Substitutions in a minibinder against a Papaver FBD domain-containing protein

The target was an FBD domain-containing protein from Papaver, possibly just one domain of it: MFTEESVQVDVIPKFVEKLSNVNLLKLLDFVFEKLELAGVLCTRFPTFNLITLEVSFIKTQLVKPLFTFLQFSPNLESLVFNGVCRDKVNDEALTLDGVPRCLLMHLKSIKFRYYNGQLKELDLVQLFLQNARVLQTVIIEISSDHFVNSDKKKHTAEDVEDFNKKIMEQLLKYKWASADCAIKLCSF

The starting minibinder had 63 residues: SADAFIDELFELAVDFYEEALAGSDDELDLEDKRIVRENRGVKSTAERREVLRRFGFRFELPN

Backbone model:
């Protein structure tokens, strides 16, 4: 007796079609892997009507699939990352073949939660700052775990200011696509 | 209707998650596997919406 593999293939395209009709969507990271596979299994992704996208725990190897998805979400206005997982393998591929339309026309707000200050996190922030022409606000919520280490339990306000200053220095290295964009750094 | 949308999305999402989690030994996936197994038989639209929220699906329809 054959398995239900043909039913599973039909489910993925129907699931993607249903999701394309919502304005706000919050997804786990492996969903992007399966959504990209669904795009390969059908002719193309549909155009998504999303205004707000929130992604939980995006891995660095999923950033390219994310930007592919953004090309199919042209009206997106708000993007939230609930963490960027550390990747032990050197993955340097944070480049764009083309700038998604939402970055050019509509993306006004990005929030990075649980920010740890890793270089790959900074690279992602830079990628948006360099390409999102109408971006108004970037919020970086710094993880409390960043300031806790094995030999020090207490951090001064000066430690927090030094960390924030280093982040800003790195972000100001390159010209921003939206010169008026406000960056808000939030710590405990 | 919004209820019909939720009911159809729920059925699709359960099947999608069962496929996506099949064969995973990841300890992080065990909770999602349990949620799917315990809730796939839910028939109430209100309960289905809550299960979708626990899966990490929050959505707003246009209108």
């Amino acid at each position: 007796m054959f398995t239900e593999e043909s039913v599973q293939v039909d489910v993925i395209p129907k699931f993607v079609e249903k999701l394309s009709n919502v304005n706000l969507l919050k997804l786990l990271d492996f969903v992007f892997e399966k959504l990209e596979l669904a795009g390969v299994l059908c002719t193309r992704f549909p155009t998504f009507n999303l205004i707000t996208l929130e992604v939980s725990f995006i891995k660095t190897q999923l950033v390219k699939p994310l930007f592919t998805f953004l090309q199919f979400s042209p009206n997106l206005e708000s993007l939230v990352f609930n963490g960027v997982c550390r990747d032990k393998v050197n993955d340097e591929a944070l480049t764009l073949d083309g700038v998604p339309r939402c970055l050019l026309m509509h993306l006004k707000s990005i929030k990075f939660r649980y920010y740890n200050g890793q270089l790959k996190e900074l690279d992602l922030v830079q990628l948006f700052l360099q390409n999102a022409r109408v971006l108004q606000t970037v919020i970086i919520e710094i993880s409390s775990d960043h300031f806790v280490n094995s030999d020090k339990k207490k951090h001064t306000a000066e430690d927090v200011e030094d960390f924030n200053k280093k982040i800003m220095e790195q972000l100001l290295k390159y010209k921003w696509a939206s010169a008026d964009c406000a960056i808000k750094l939030c710590s405990f | 209707s919004a209820d019909a949308f939720i009911d159809e999305l729920f059925e699709l999402a359960v099947d999608f998650y069962e496929e996506a989690l099949a064969g995973s030994d990841d300890e992080l996936d065990l909770e999602d596997k349990r949620i799917v197994r315990e809730n796939r038989g839910v028939k109430s639209t209100a309960e289905r919406r809550e299960v979708l929220r626990r899966f990490g699906f929050r959505f707003e329809l246009p209108n």

The site combined a helical surface with the edge of a strand. The binder's first helix lay across target Phe15, between hydrophobic side chains and lysines, while a binder strand formed backbone hydrogen bonds with target Asn23 and Lys26. All structures and binding outcomes here were computed, not measured. Each mutant was built on and compared with the template, meaning the best design up to that point.

Against the starting template, F5S with F16W likely lost on binding. Binder Phe5 had rested on target Lys18 and Val22, and binder Phe16 among target Ile12, Phe15, Val31 and Lys34. The mutant could not be placed reliably on the target. Tryptophan may have been too bulky, but its effect could not be separated from that of the serine.

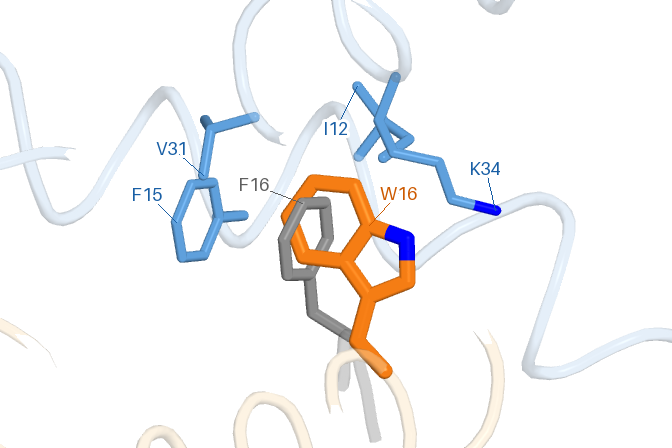
F16W, with the old side chain in gray, the new one in orange, and target Ile12, Phe15, Val31 and Lys34 in blue. Each close-up shows one of several predicted models, with close polar atoms joined by dashes; the discussion ignores those that don't recur across predictions.

Basically, F55L with R58E pushed predicted binding upward, and both entered the template. Binder Arg58 had held a positive charge near target Lys26. Glutamate kept the backbone hydrogen bond there and plausibly relieved the repulsion. Binder residue 55, in the third helix, only grazed the target before and after. Elsewhere, target Lys34 traded its contact with binder Ala20 for one with Leu21 and gained salt bridges to binder Asp29 and Asp32. Neither substitution could be credited alone.

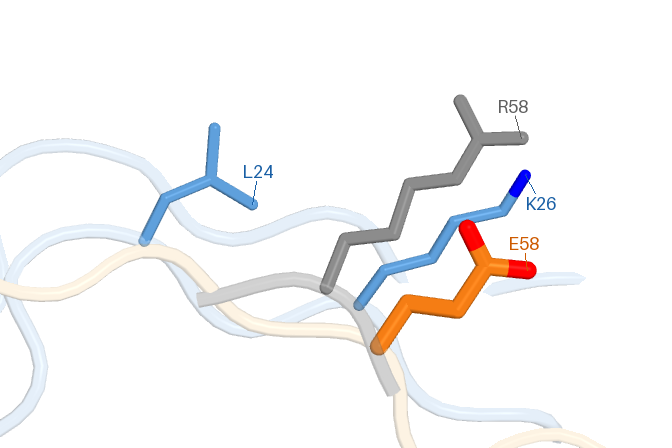
R58E beside target Leu24 and Lys26.

Carrying A20I, the binder was predicted to bind far better than the template, and the substitution was kept. Ala20, in the binder's first helix, had made no consistent contact, whereas isoleucine reached target Ile12 and Lys34. The larger side chain probably covered hydrophobic surface beyond the reach of a methyl group.

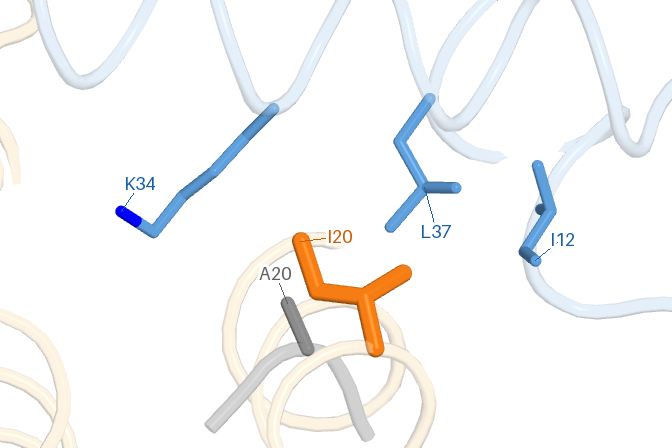
A20I among target Ile12, Lys34 and Leu37.

Adding D15F and F59L was expected to make binding far weaker. Asp15 in the binder's first helix had touched target Val11, and Phe59 in its strand had touched target Val22. With no trustworthy model of the mutant complex, the cause stayed open.

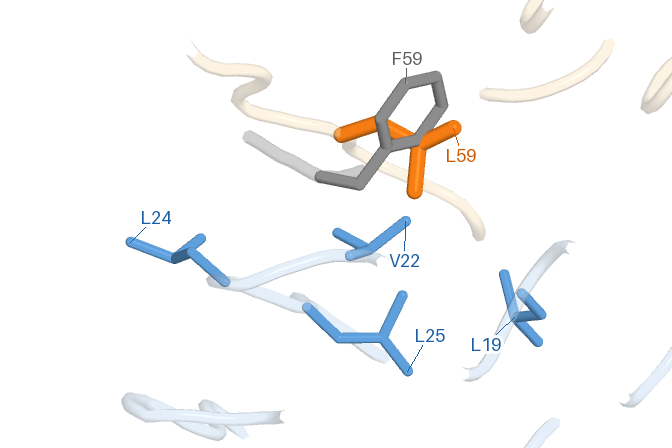
F59L near target Leu19, Val22, Leu24 and Leu25.

Against the template, E19L likely tied on binding and was not kept. Both side chains leaned from the first helix onto target Ile12, so the nonpolar stem of glutamate may already have supplied what that contact needed.

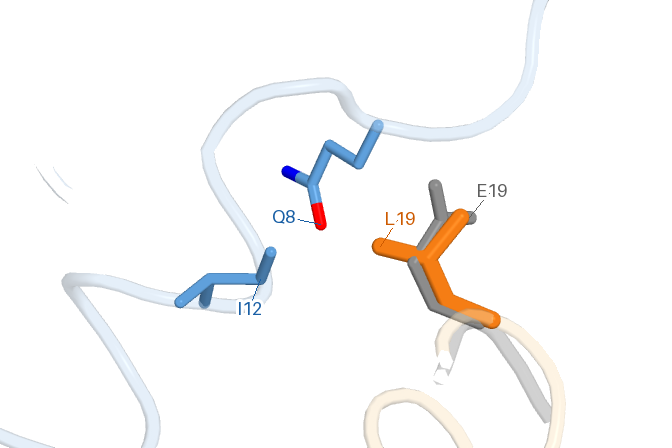
E19L beside target Gln8 and Ile12.

Basically, D15E moved predicted binding nowhere, and the template stayed. The longer acid kept the same charge and the same contact with target Val11. Binder Phe16 lost touch with target Lys34 at no evident cost.

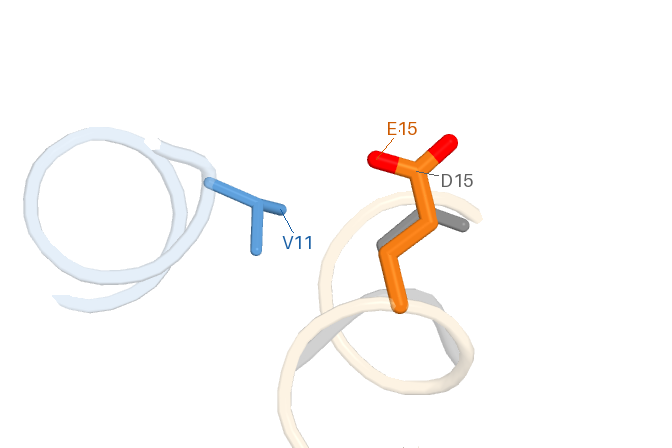
D15E beside target Val11.

Carrying D15E and D32G, the binder was predicted to bind far worse than the template, and no dependable bound arrangement emerged. Since D15E alone had been neutral, suspicion fell on the glycine. Binder Asp32 had formed a salt bridge with target Lys34, but it also sat in the second helix, which a flexible glycine could well have destabilized.

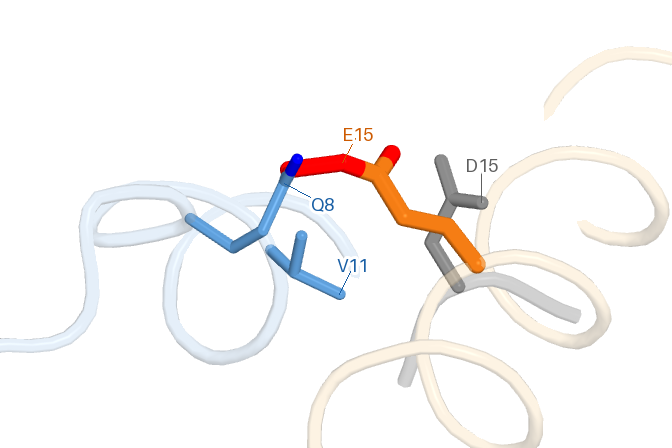
D15E near target Gln8 and Val11.

Adding F57I was expected to make binding tighter, and this mutant became the template. Binder Phe57 had contacted target Phe15, Leu19, Leu27 and Val31. Isoleucine retained only Leu27 and Val31, while binder Glu58 gained a salt bridge to target Lys26. Beta-branched residues suit strands, so a better-seated strand may have outweighed the lost packing.

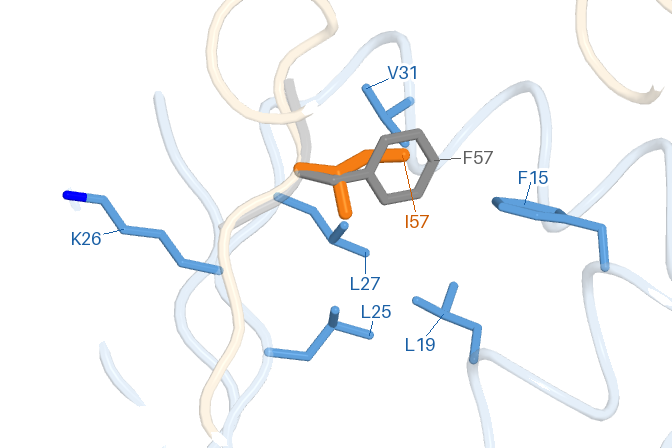
F57I among target Phe15, Leu19, Leu27 and Val31.

Against the template, F5Y with F16Y likely lost on binding. Binder Tyr5 hydrogen-bonded to the backbone of target Lys18, and binder Tyr16 to that of target Lys34. However, binder residues 16 and 19 both let go of target Ile12, and binder Asp15 left target Val11. The new hydrogen bonds apparently did not repay the disturbed packing.

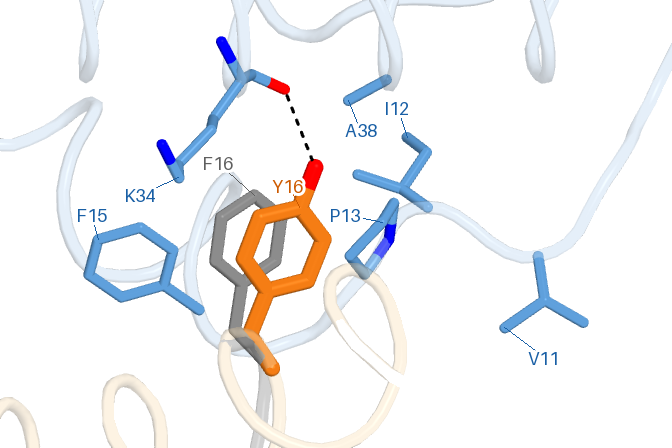
F16Y among target Ile12, Phe15, Lys34 and Ala38.

Basically, F5L with D32I pushed modelled binding upward, and both were carried forward. Binder Asp32 had by then lost any stable contact, and isoleucine in its place settled against target Phe30. Binder Leu5 merely brushed target Lys18, doing less than phenylalanine had. The new hydrophobic contact was an attractive explanation, although other contacts shifted too, including a move of binder Ile57 from target Val31 to Phe15.

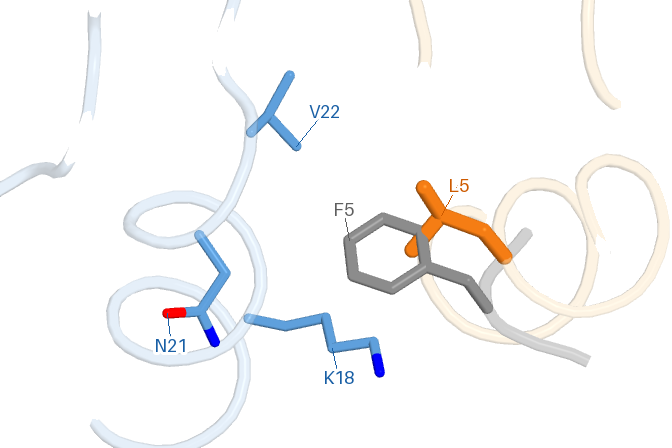
F5L near target Lys18, Asn21 and Val22.

Carrying E58D, the binder was predicted to bind like the template, which kept its glutamate. The shorter acid lost the salt bridge to target Lys26 but preserved the packing and backbone hydrogen bond, suggesting that the bridge itself contributed little.

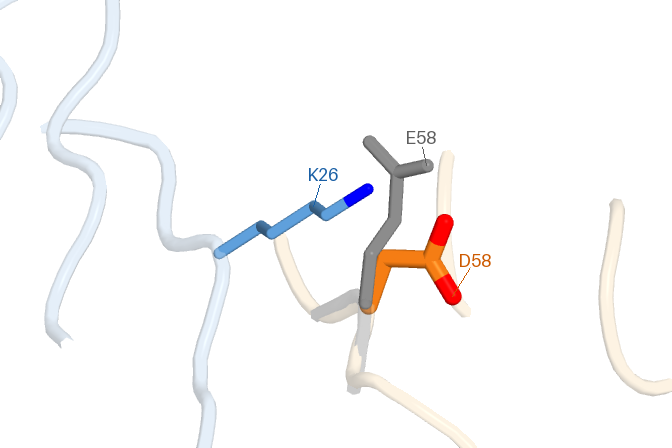
E58D beside target Lys26.

Adding L9V was expected to make binding no different, and it was not kept. Leu9 in the binder's first helix had nestled against target Phe15, Lys18 and Leu19, which valine scarcely reached. The contacts did not explain why this cost so little.

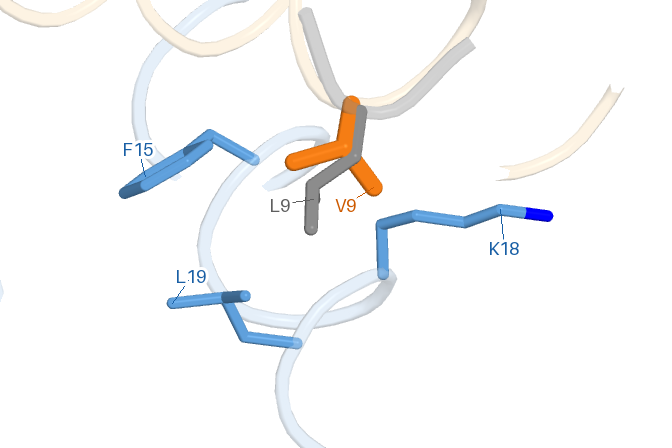
L9V near target Phe15, Lys18 and Leu19.

Against the template, I32S likely lost on binding. The small polar serine hardly met target Phe30, and contacts gained elsewhere, such as binder Ile20 with target Lys34, did not compensate. This single substitution supported the idea that binder position 32 benefited from hydrophobic bulk against that ring.

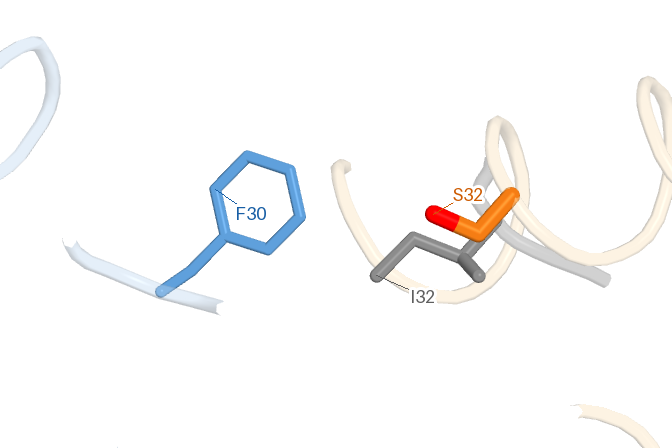
I32S beside target Phe30.

Basically, F16Y with G56E pushed predicted binding downward, and the binder shifted on the target. Gly56, in a binder loop, had made a backbone hydrogen bond with target Leu28. Glutamate exchanged it for a salt bridge to target Lys26 and a hydrogen bond to target Ser56. Binder Tyr16 left the phenylalanine's pocket for target Val11, and binder Leu9 and Leu12 came off target Lys18. Either substitution could have driven the shift.

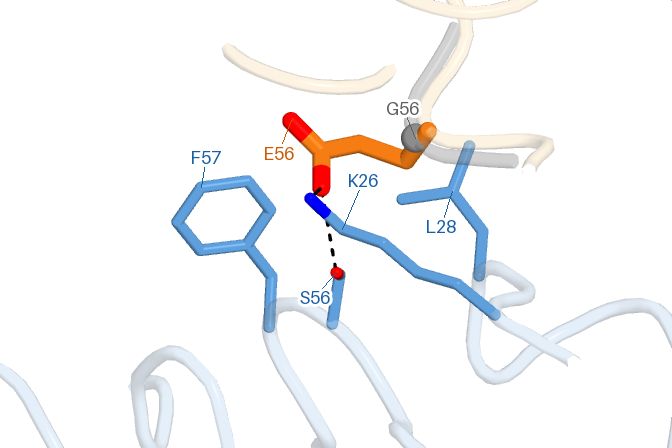
G56E near target Lys26, Leu28, Ser56 and Phe57, with the old binder superimposed on the new pose.

Carrying F59V, the binder was predicted to bind like the template, so nothing changed. Binder Phe59 by then only skimmed the target. Valine sat against target Val22 and Leu25, while binder Glu58 lost its salt bridge. An aromatic ring seemed unnecessary at this strand position.

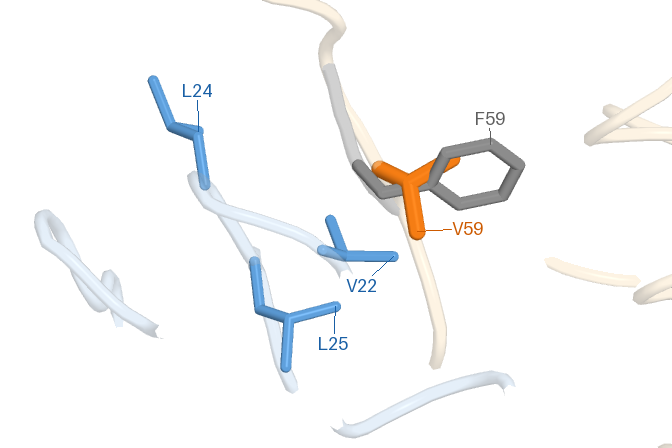
F59V near target Val22, Leu24 and Leu25.

Adding F16K and I57F was expected to make binding far weaker, and the mutant had no reliable placement. Binder Phe16 had occupied a largely hydrophobic pocket of target Ile12, Phe15, Lys34 and Ala38, where lysine would bury a charge near another positive one. That seemed the likelier main cause, since earlier templates had docked with Phe57, but the reversion also undid a favorable substitution.

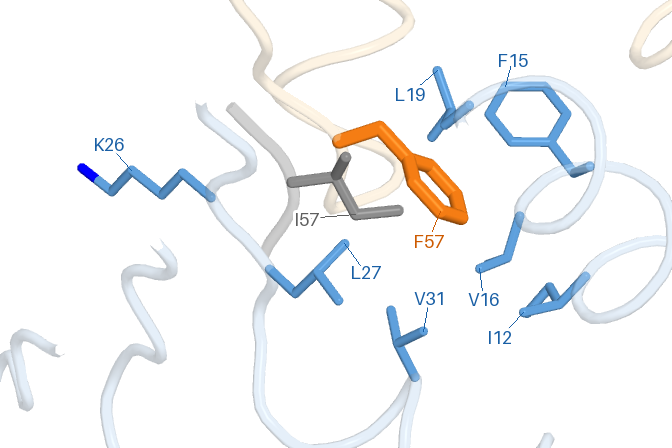
I57F among target Phe15, Leu19, Leu27 and Val31.

Against the template, L55Y likely lost on binding by a wide margin. Both side chains made only glancing contact with target Phe30 and Val31. Binder Glu58 lost its salt bridge, but that had also happened in neutral mutants, so the contacts left this drop unexplained.

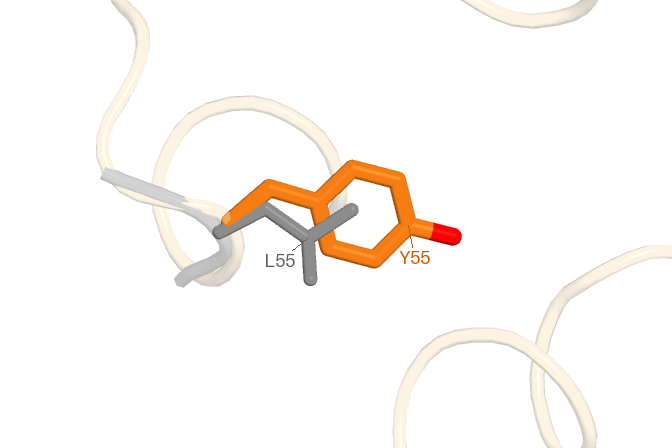
L55Y, with no target residue near enough to be drawn.

The best design overall carried F5L, A20I, D32I, F55L, F57I and R58E. Its interface was modelled with confidence, and it was predicted to bind far better than the start.

Its sequence was: SADALIDELFELAVDFYEEILAGSDDELDLEIKRIVRENRGVKSTAERREVLRRLGIEFELPN

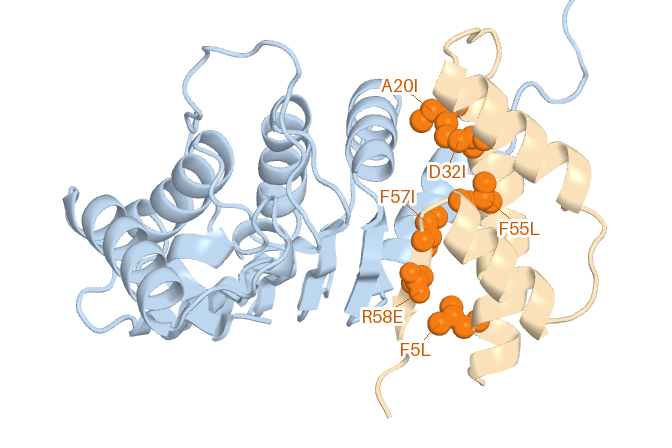
The whole final complex, with the target in pale blue, the binder in pale orange, and side chains that differ from the start as orange spheres.

For this target, the predictions favored hydrophobic coverage of its Ile12, Phe15 and Phe30, alongside backbone pairing with its strand at Leu24, Lys26 and Leu28. On the binder, the clearest preferences were for isoleucine at helical positions 20 and 32 and strand position 57. Binder Leu12 and Phe16 sat centrally, and every mutant that replaced Phe16 fared worse, though each carried a second substitution. Binder acids at 8, 29 and 58 complemented the target's lysines, with either acid serving at 58.

Binder positions 9, 15, 19 and 59 each tolerated the single substitution tried there. The predictions argued against glycine or serine at binder position 32 and tyrosine at 55, and more tentatively against larger, more polar or charged residues at 16 and glutamate in place of Gly56.